Student: The target is the HicB-like antitoxin of toxin-antitoxin system domain-containing protein: MMKFTVILEEGEDGYIIAHVPALKGCHTQGKTRDEALKNAKEAIEAYIGSLKKHNEPVPEDVNAVVIDA

The starting antibody Fv is: VH: QVQLVESGGGVVRPGRSLRLSCAASGFTFSDHDMNWVRQAPGKGLEWVAYISYDSSQKYYRDSVKGRFTISRDDSKNTLYLQMNSLRTEDTAVYYCARDNYEEDGFLRTLLGMEVWGLGTTVTVSS VL: DIVMTQSPLSLSVTPGEPASISCRSSQSLVYGKRVKLLDWYLQKPGHSPQLLIYLGSNRASGVPDRFSGSGSGTEYTLKISRVEAEDVGVYYCMQVLQTPYTFGQGTKLEIK

A model of the two together, with the target as the first chain:
């Protein structure tokens, strides 16, 4: 199963932000870590579903170790 | 119960080889990126090498490139560091550290190096 | 290589006092808009390092809330609101933006 890296960040307002580097524009938030991750899973599934519906390739996961400038 | 235990350290002369092992238990080893980090006596921490969960990416600090090889055997839950052509400046305590964390099925969460071993000592002296 | 510079390198603190450790990088550690690819570690005497803060400001599991991380760009700070005896050790920042990953020199915290 393809895996997706999620980067969690605590925002200034106390919310947890979930970033998905492999999927441009795909980020979510929640009041808790679990909520942010749940929302991220739903967003990823919707994003991939949209790509498949339009016959677009699903991006490979971006390893956090390799970040472009 | 999450645990990393290093072994394979010892005293060797320059130019010799050692292979370090890091036995993992209490988590799904194959989900996690892994690192080796070393610390020379009385000195700070120094990152040595990284291997991704699927072994598709391996990175090294410049001073060990061509001499050290990081590898993993997921069937044995073991991380390795093959150290060839050892130099006195390689003398250090070597730690293995778990870099990444799989929290839910297809998600990989970045948590830094949250799990560390106790270290194994490598001494390279003439 | 990204150079990480910590200051101070040594800090002596009375219990209950605040402490502040800074870390400067030779280039920005920000990924995308707001993700800060910098972690903080503590190595207590005789122990392996332990993660305190990941991604600039997130406390690792079990880390007391008296520890906080802040900063952006090239400047980052670890604060301890009230130092306790158990906080003795060497603190390291580490950039995880790109390999080779690099640590700062370490800041030794001692109790007066």
């Amino acid at each position: 199963m393809m895996k997706f890296t999620v980067i969690l960040e605590e925002g200034e307002d106390g919310y947890i932000i979930a970033h998905v580097p492999a999927l441009k524009g795909c980020h979510t938030q929640g009041k808790t870590r679990d909520e942010a991750l749940k929302n991220a899973k739903e967003a990823i599934e919707a994003y991939i579903g949209s790509l498949k519906k339009h016959n677009e390739p699903v991006p490979e996961d971006v390893n956090a170790v390799v970040i472009d400038a | 119960q999450v645990q990393l235990v290093e072994s394979g350290g010892g005293v060797v002369r320059p130019g010799r080889s050692l292979r370090l092992s890091c036995a993992a238990s209490g988590f799904t080893f194959s989900d996690h990126d892994m690192n080796w980090v070393r610390q020379a006596p009385g000195k700070g921490l120094e990152w040595v090498a990284y291997i991704s969960y699927d072994s598709s990416q391996k990175y090294y600090r410049d001073s060990v490139k061509g001499r050290f090889t990081i590898s993993r055997d997921d069937s044995k839950n073991t991380l390795y560091l093959q150290m060839n052509s050892l130099r006195t400046e390689d003398t250090a305590v070597y730690y293995c550290a778990r870099d990444n964390y799989e929290e839910d099925g297809f998600l990989r969460t970045l948590l830094g190096m949250e799990v560390w071993g106790l270290g194994t000592t490598v001494t390279v002296s003439s | 290589d990204i150079v990480m510079t910590q200051s101070p390198l040594s800090l002596s603190v009375t219990p209950g006092e605040p402490a502040s450790i800074s870390c400067r990088s030779s280039q920005s550690l920000v990924y995308g808009k707001r993700v800060k690819l910098l972690d903080w570690y503590l190595q207590k005497p005789g122990h392996s390092p332990q993660l305190l803060i990941y991604l600039g400001s997130n406390r690792a599991s079990g880390v007391p809330d008296r520890f906080s991380g802040s900063g952006s760009g090239t400047e980052y700070t670890l604060k301890i609101s009230r130092v306790e005896a158990e906080d003795v050790g060497v603190y390291y920042c580490m950039q995880v933006l790109q390999t080779p990953y690099t640590f700062g020199q370490g800041t030794k915290l001692e109790i007066k």

What is the site like?

Tutor: It spans a strand from Phe4 to Glu10, helical residues including Leu37 and Lys41, and a loop from Glu60 onward. Numbering is sequential along each chain; antibody residues carry VH or VL, and unlabelled ones are the target's. Every structure and binding outcome here is computed, not measured.

Student: How would you categorise VH p.Thr109Ile, in CDR-H3?

Tutor: The start has no reliable pose, so the threonine's contacts are unknown. The change is predicted to be strongly affinity-enhancing, and this mutant becomes the template, the design we build on. Isoleucine rests against Leu8 and Leu37, probably supplying a hydrophobic anchor between strand and helix.

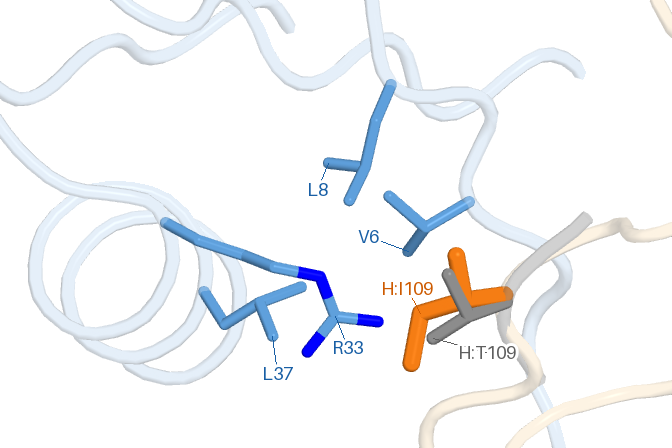
VH p.Thr109Ile, old side chain gray and new orange, with target Val6, Leu8, Arg33 and Leu37 in blue. Only one of the repeated predictions is pictured each time, with dashes for its possible hydrogen bonds; the text goes by what most predictions agree on, which may be fewer bonds.

Student: Verdict on VL p.Leu97Tyr, in CDR-L3?

Tutor: The leucine grazes Ala64 and Val65. The prediction is neutral, so the template stands. Tyrosine only brushes Val65 and Val66, apparently making little use of its ring.

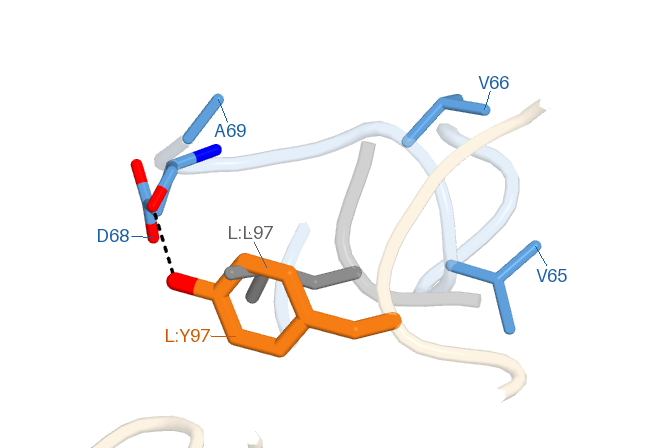
VL p.Leu97Tyr near target Val65, Val66, Asp68 and Ala69.

Student: What is the net effect of VH p.Arg108Leu?

Tutor: This CDR-H3 arginine lies against Lys3, hydrogen-bonds to Thr5, forms a salt bridge with Asp61 and pairs backbones with Phe4 and Val6. A net loss in binding is predicted, so arginine stays. Leucine preserves the packing and backbone pairing but cannot make the polar side-chain bonds, and the VH Asp31 salt bridge to Lys3 also goes. Those losses plausibly explain the decline.

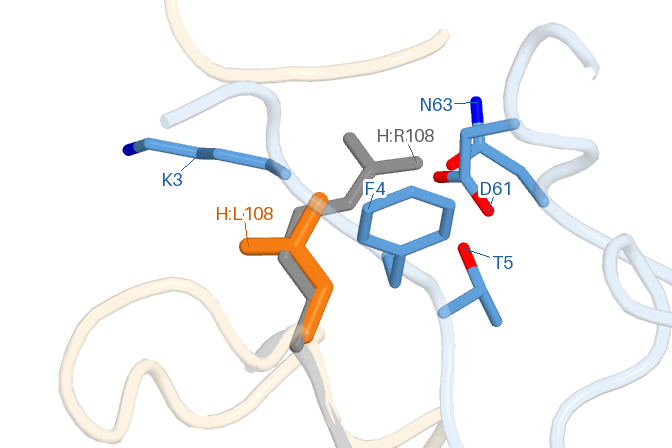
VH p.Arg108Leu with target Lys3, Phe4, Thr5 and Asp61.

Student: Would VL p.Val35Asp be worth keeping?

Tutor: This CDR-L1 valine sits against Ile7, Glu9 and His19. No, predicted binding declines sharply, and no dependable pose remains. A carboxylate is probably unwelcome beside hydrophobic Ile7 and acidic Glu9.

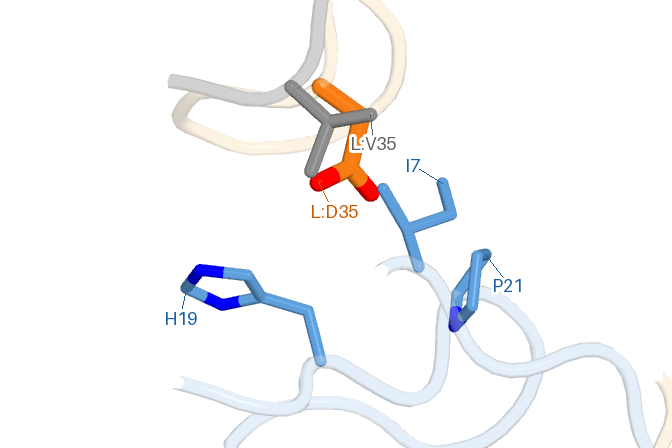
VL p.Val35Asp, the old binder overlaid on the new pose, with target Ile7, His19 and Pro21.

Student: How would you categorise VH p.Ile109Tyr?

Tutor: The isoleucine contacts Leu8 and Leu37. Replacing it is modelled as strongly affinity-reducing, so it stays. The mutant has no convincing pose; tyrosine may be too bulky, or its hydroxyl too polar, for that spot.

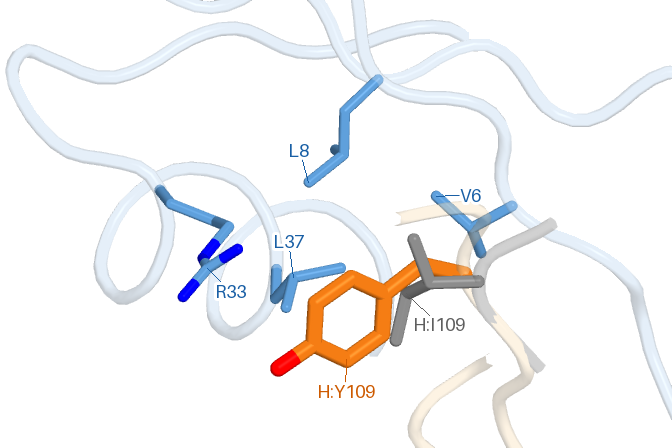
VH p.Ile109Tyr among target Val6, Leu8, Arg33 and Leu37.

Student: Verdict on VL p.Val96Arg, in CDR-L3?

Tutor: The valine just reaches Ala64. The change is predicted to be beneficial, and this mutant becomes the template. Arginine skims Asn63, Ala64 and Val65, contacts too light to explain the gain.

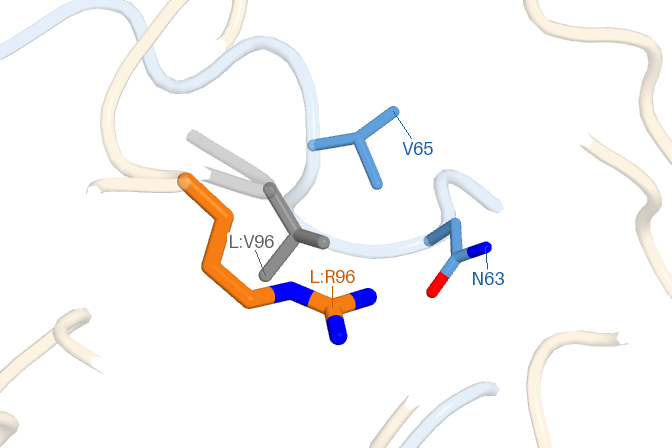
VL p.Val96Arg beside target Asn63 and Val65.

Student: What is the net effect of VL p.Val35Ala?

Tutor: In this template the valine leans on Ile7. No net effect is expected, and valine stays. Alanine gives up that packing but has a backbone hydrogen bond to Glu9, while VL Tyr31 gains contact with Pro21 and VL Leu97 with Val65. Aspartate's problem was therefore probably its charge, rather than the missing valine.

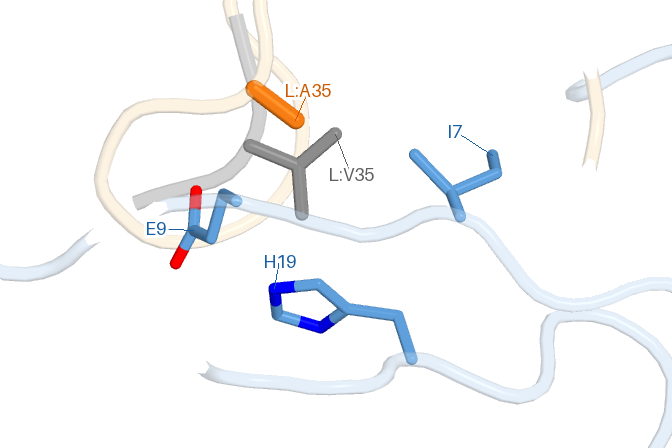
VL p.Val35Ala with target Ile7, Glu9 and His19.

Student: Would VH p.Leu107Thr/VH p.Arg108Gly/VL p.Arg96Lys be worth adopting?

Tutor: VH Leu107 nestles against Val6, Leu37 and Lys41, VH Arg108 holds the strand and Asp61, and VL Arg96 skims the loop. No, predicted binding falls steeply, and the template stands. The pose shifts: threonine meets Phe4, glycine pairs backbones with Met2 and Phe4, and lysine has no lasting contact. Lost hydrophobic bulk and a floppier backbone may unseat CDR-H3, but no single change can be blamed.

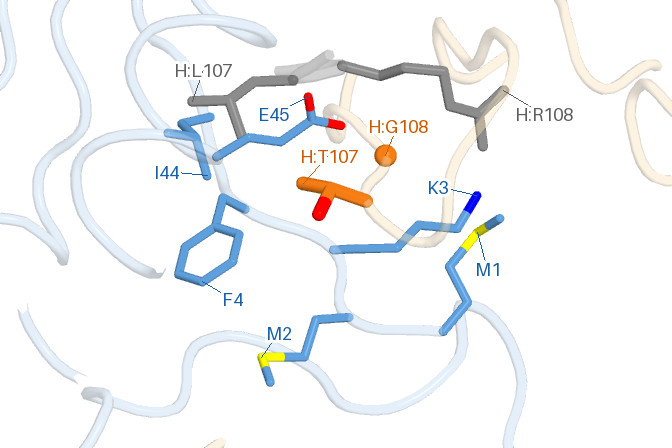
VH p.Leu107Thr/VH p.Arg108Gly, the old binder overlaid on the new pose, with target Met2, Phe4, Ile44 and Glu45.

Student: How would you categorise VH p.Asp104Glu/VH p.Ile109Asp/VL p.Tyr101Met?

Tutor: VH Asp104 forms a salt bridge with Lys41, VH Ile109 touches Leu8 and Leu37, and VL Tyr101 has no consistent partner. The set is computed to be strongly affinity-reducing and is dropped. No reliable pose survives. Placing a charge against two leucines is a likely cause, though this mutant doesn't isolate it.

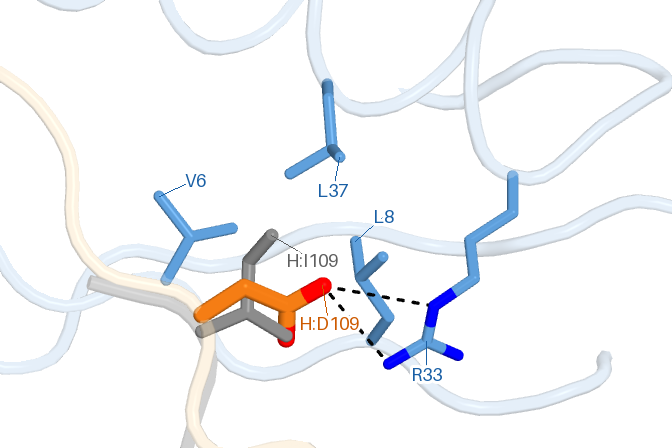
VH p.Ile109Asp among target Val6, Leu8, Arg33 and Leu37.

Student: Verdict on VL p.Leu97Tyr, now with VL Arg96 alongside?

Tutor: Here the leucine lightly touches Ala64 through Ile67. The prediction is neutral, so leucine stays. Tyrosine grazes Ala64, Val65 and Ile67, seemingly exchanging one loose fit for another.

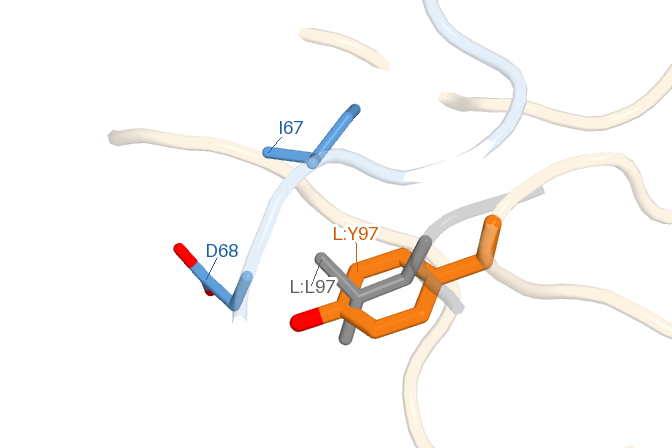
VL p.Leu97Tyr near target Ile67 and Asp68.

Student: What is the net effect of VH p.Leu110His?

Tutor: This CDR-H3 leucine pairs backbones with Val6 and covers Ile7. No net effect is predicted, and the template is unchanged. Histidine instead hydrogen-bonds to Thr5 and lies against Thr5 and Asn63. VH Asp104 gains contact with Leu37 as VH Ile109 loses it, and hydrogen bonds from VH Asp33 to Asn63 and VH Arg108 to Thr5 disappear. Gains and losses seem to cancel.

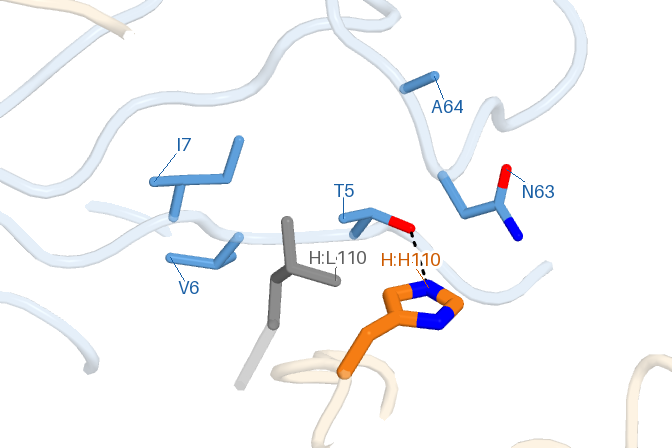
VH p.Leu110His with target Thr5, Val6, Ile7 and Asn63.

Student: Would VL p.Arg34Tyr be worth keeping?

Tutor: This CDR-L1 arginine rests on Glu9. Not especially; modelled binding barely changes, so it isn't adopted. Tyrosine also rests on Glu9, suggesting the positive charge is dispensable. Elsewhere VL Thr99 meets Val65, while VH Asp33 loses its hydrogen bond to Asn63.

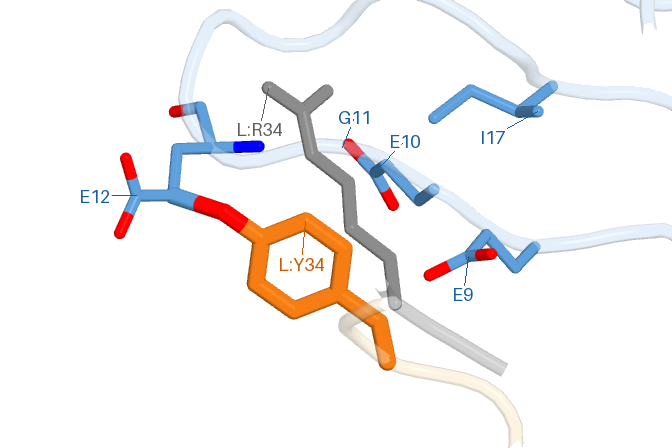
VL p.Arg34Tyr near target Glu9, Glu10, Glu12 and Ile17.

Student: How would you categorise VH p.Asp31Glu?

Tutor: This CDR-H1 aspartate forms a salt bridge with Lys3. The change is predicted to be affinity-neutral, and aspartate stays. The longer glutamate finds no stable partner, while VL Tyr31 gains contact with Pro21. That bridge may contribute little by itself.

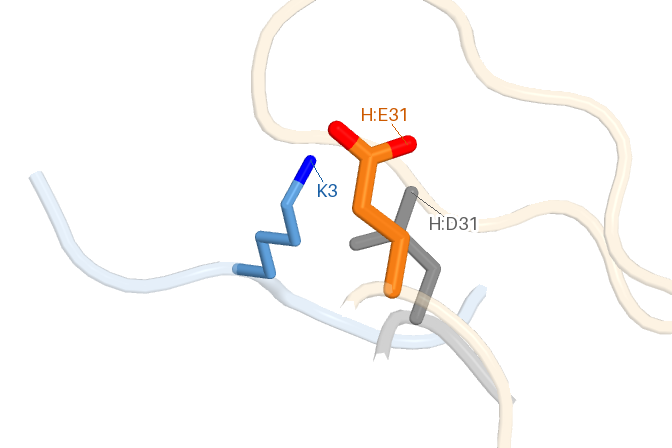
VH p.Asp31Glu with target Lys3.

Student: Verdict on VH p.Tyr50Trp?

Tutor: This CDR-H2 tyrosine presses against Asn63 and hydrogen-bonds to it. The computed verdict is neutral, leaving the template as it is. Tryptophan keeps only the packing, so the hydroxyl appears unnecessary.

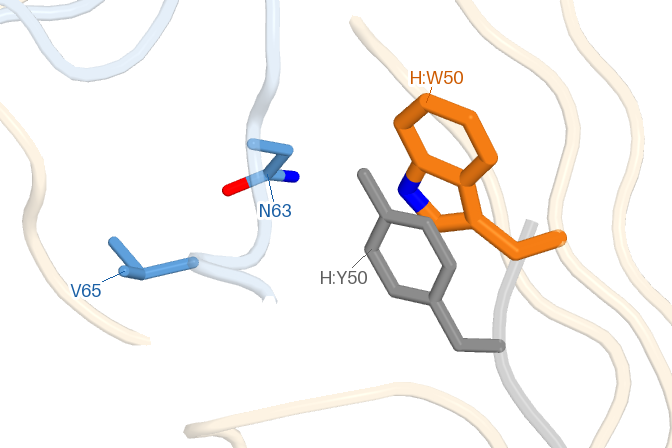
VH p.Tyr50Trp beside target Asn63 and Val65.

Student: What is the net effect of VH p.Asp33Thr/VL p.Arg34Asn/VL p.Leu97Tyr?

Tutor: VH Asp33, in CDR-H1, touches and hydrogen-bonds to Asn63, VL Arg34 rests on Glu9, and VL Leu97 skims Ala64 through Ile67. A net gain in binding is predicted, and this mutant becomes the template. Threonine keeps only the packing with Asn63, and asparagine stays against Glu9, adding a backbone hydrogen bond. Tyrosine now settles onto Val65 and Val66 and pairs backbones with both, although VH Arg108 loses its bonds to Thr5 and Asp61. A firmer hold on the loop may explain the gain, but tyrosine alone was neutral, so credit belongs to the combination.

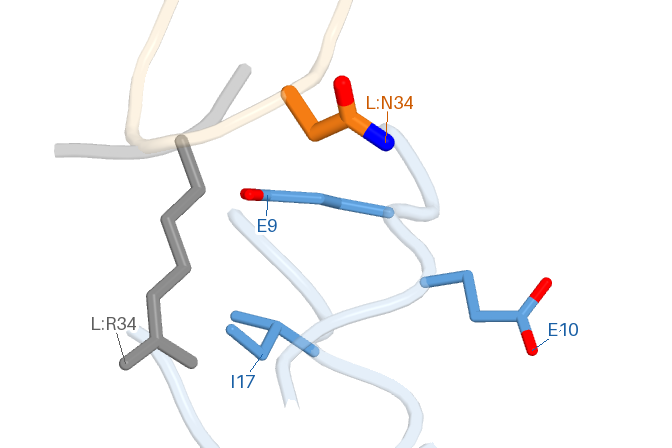
VL p.Arg34Asn with target Glu9, Glu10 and Ile17.

Student: Which design is best overall?

Tutor: That one, predicted to bind far better than the start. It carries VH p.Asp33Thr/VH p.Thr109Ile/VL p.Arg34Asn/VL p.Val96Arg/VL p.Leu97Tyr: VH: QVQLVESGGGVVRPGRSLRLSCAASGFTFSDHTMNWVRQAPGKGLEWVAYISYDSSQKYYRDSVKGRFTISRDDSKNTLYLQMNSLRTEDTAVYYCARDNYEEDGFLRILLGMEVWGLGTTVTVSS VL: DIVMTQSPLSLSVTPGEPASISCRSSQSLVYGKNVKLLDWYLQKPGHSPQLLIYLGSNRASGVPDRFSGSGSGTEYTLKISRVEAEDVGVYYCMQRYQTPYTFGQGTKLEIK

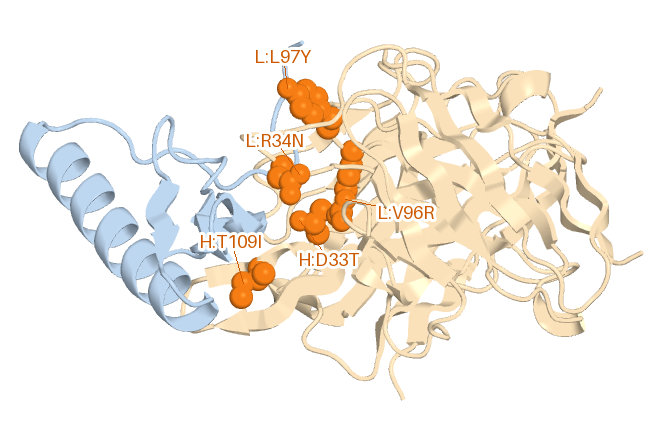
The whole final complex, target pale blue and binder pale orange, with side chains that differ from the start as orange spheres.

Student: So what does this target want from a binder?

Tutor: The predictions favor a CDR-H3 that pairs backbones with Phe4 and Val6 and sets hydrophobic side chains between strand and helix: VH Phe106, VH Leu107 and, best supported, a compact aliphatic residue like VH Ile109. Around them, acidic VH Glu102, VH Glu103 and VH Asp104 meet Arg33, Lys3 and Lys41. Arginine is preferred to leucine at VH 108, though its polar side-chain bonds don't persist in the best design.

They also favor CDR-L3 pairing backbones with Val65 and Val66, with VL Arg96 present and VL Tyr97 accompanied by VH Thr33 and VL Asn34. VL 35 suits a small nonpolar residue, while VH 31, VH 50 and VH 110 show some tolerance. They argue against aspartate at VL 35, polar or bulky aromatic residues at VH 109, and probably shrinking VH Leu107 and VH Arg108 together.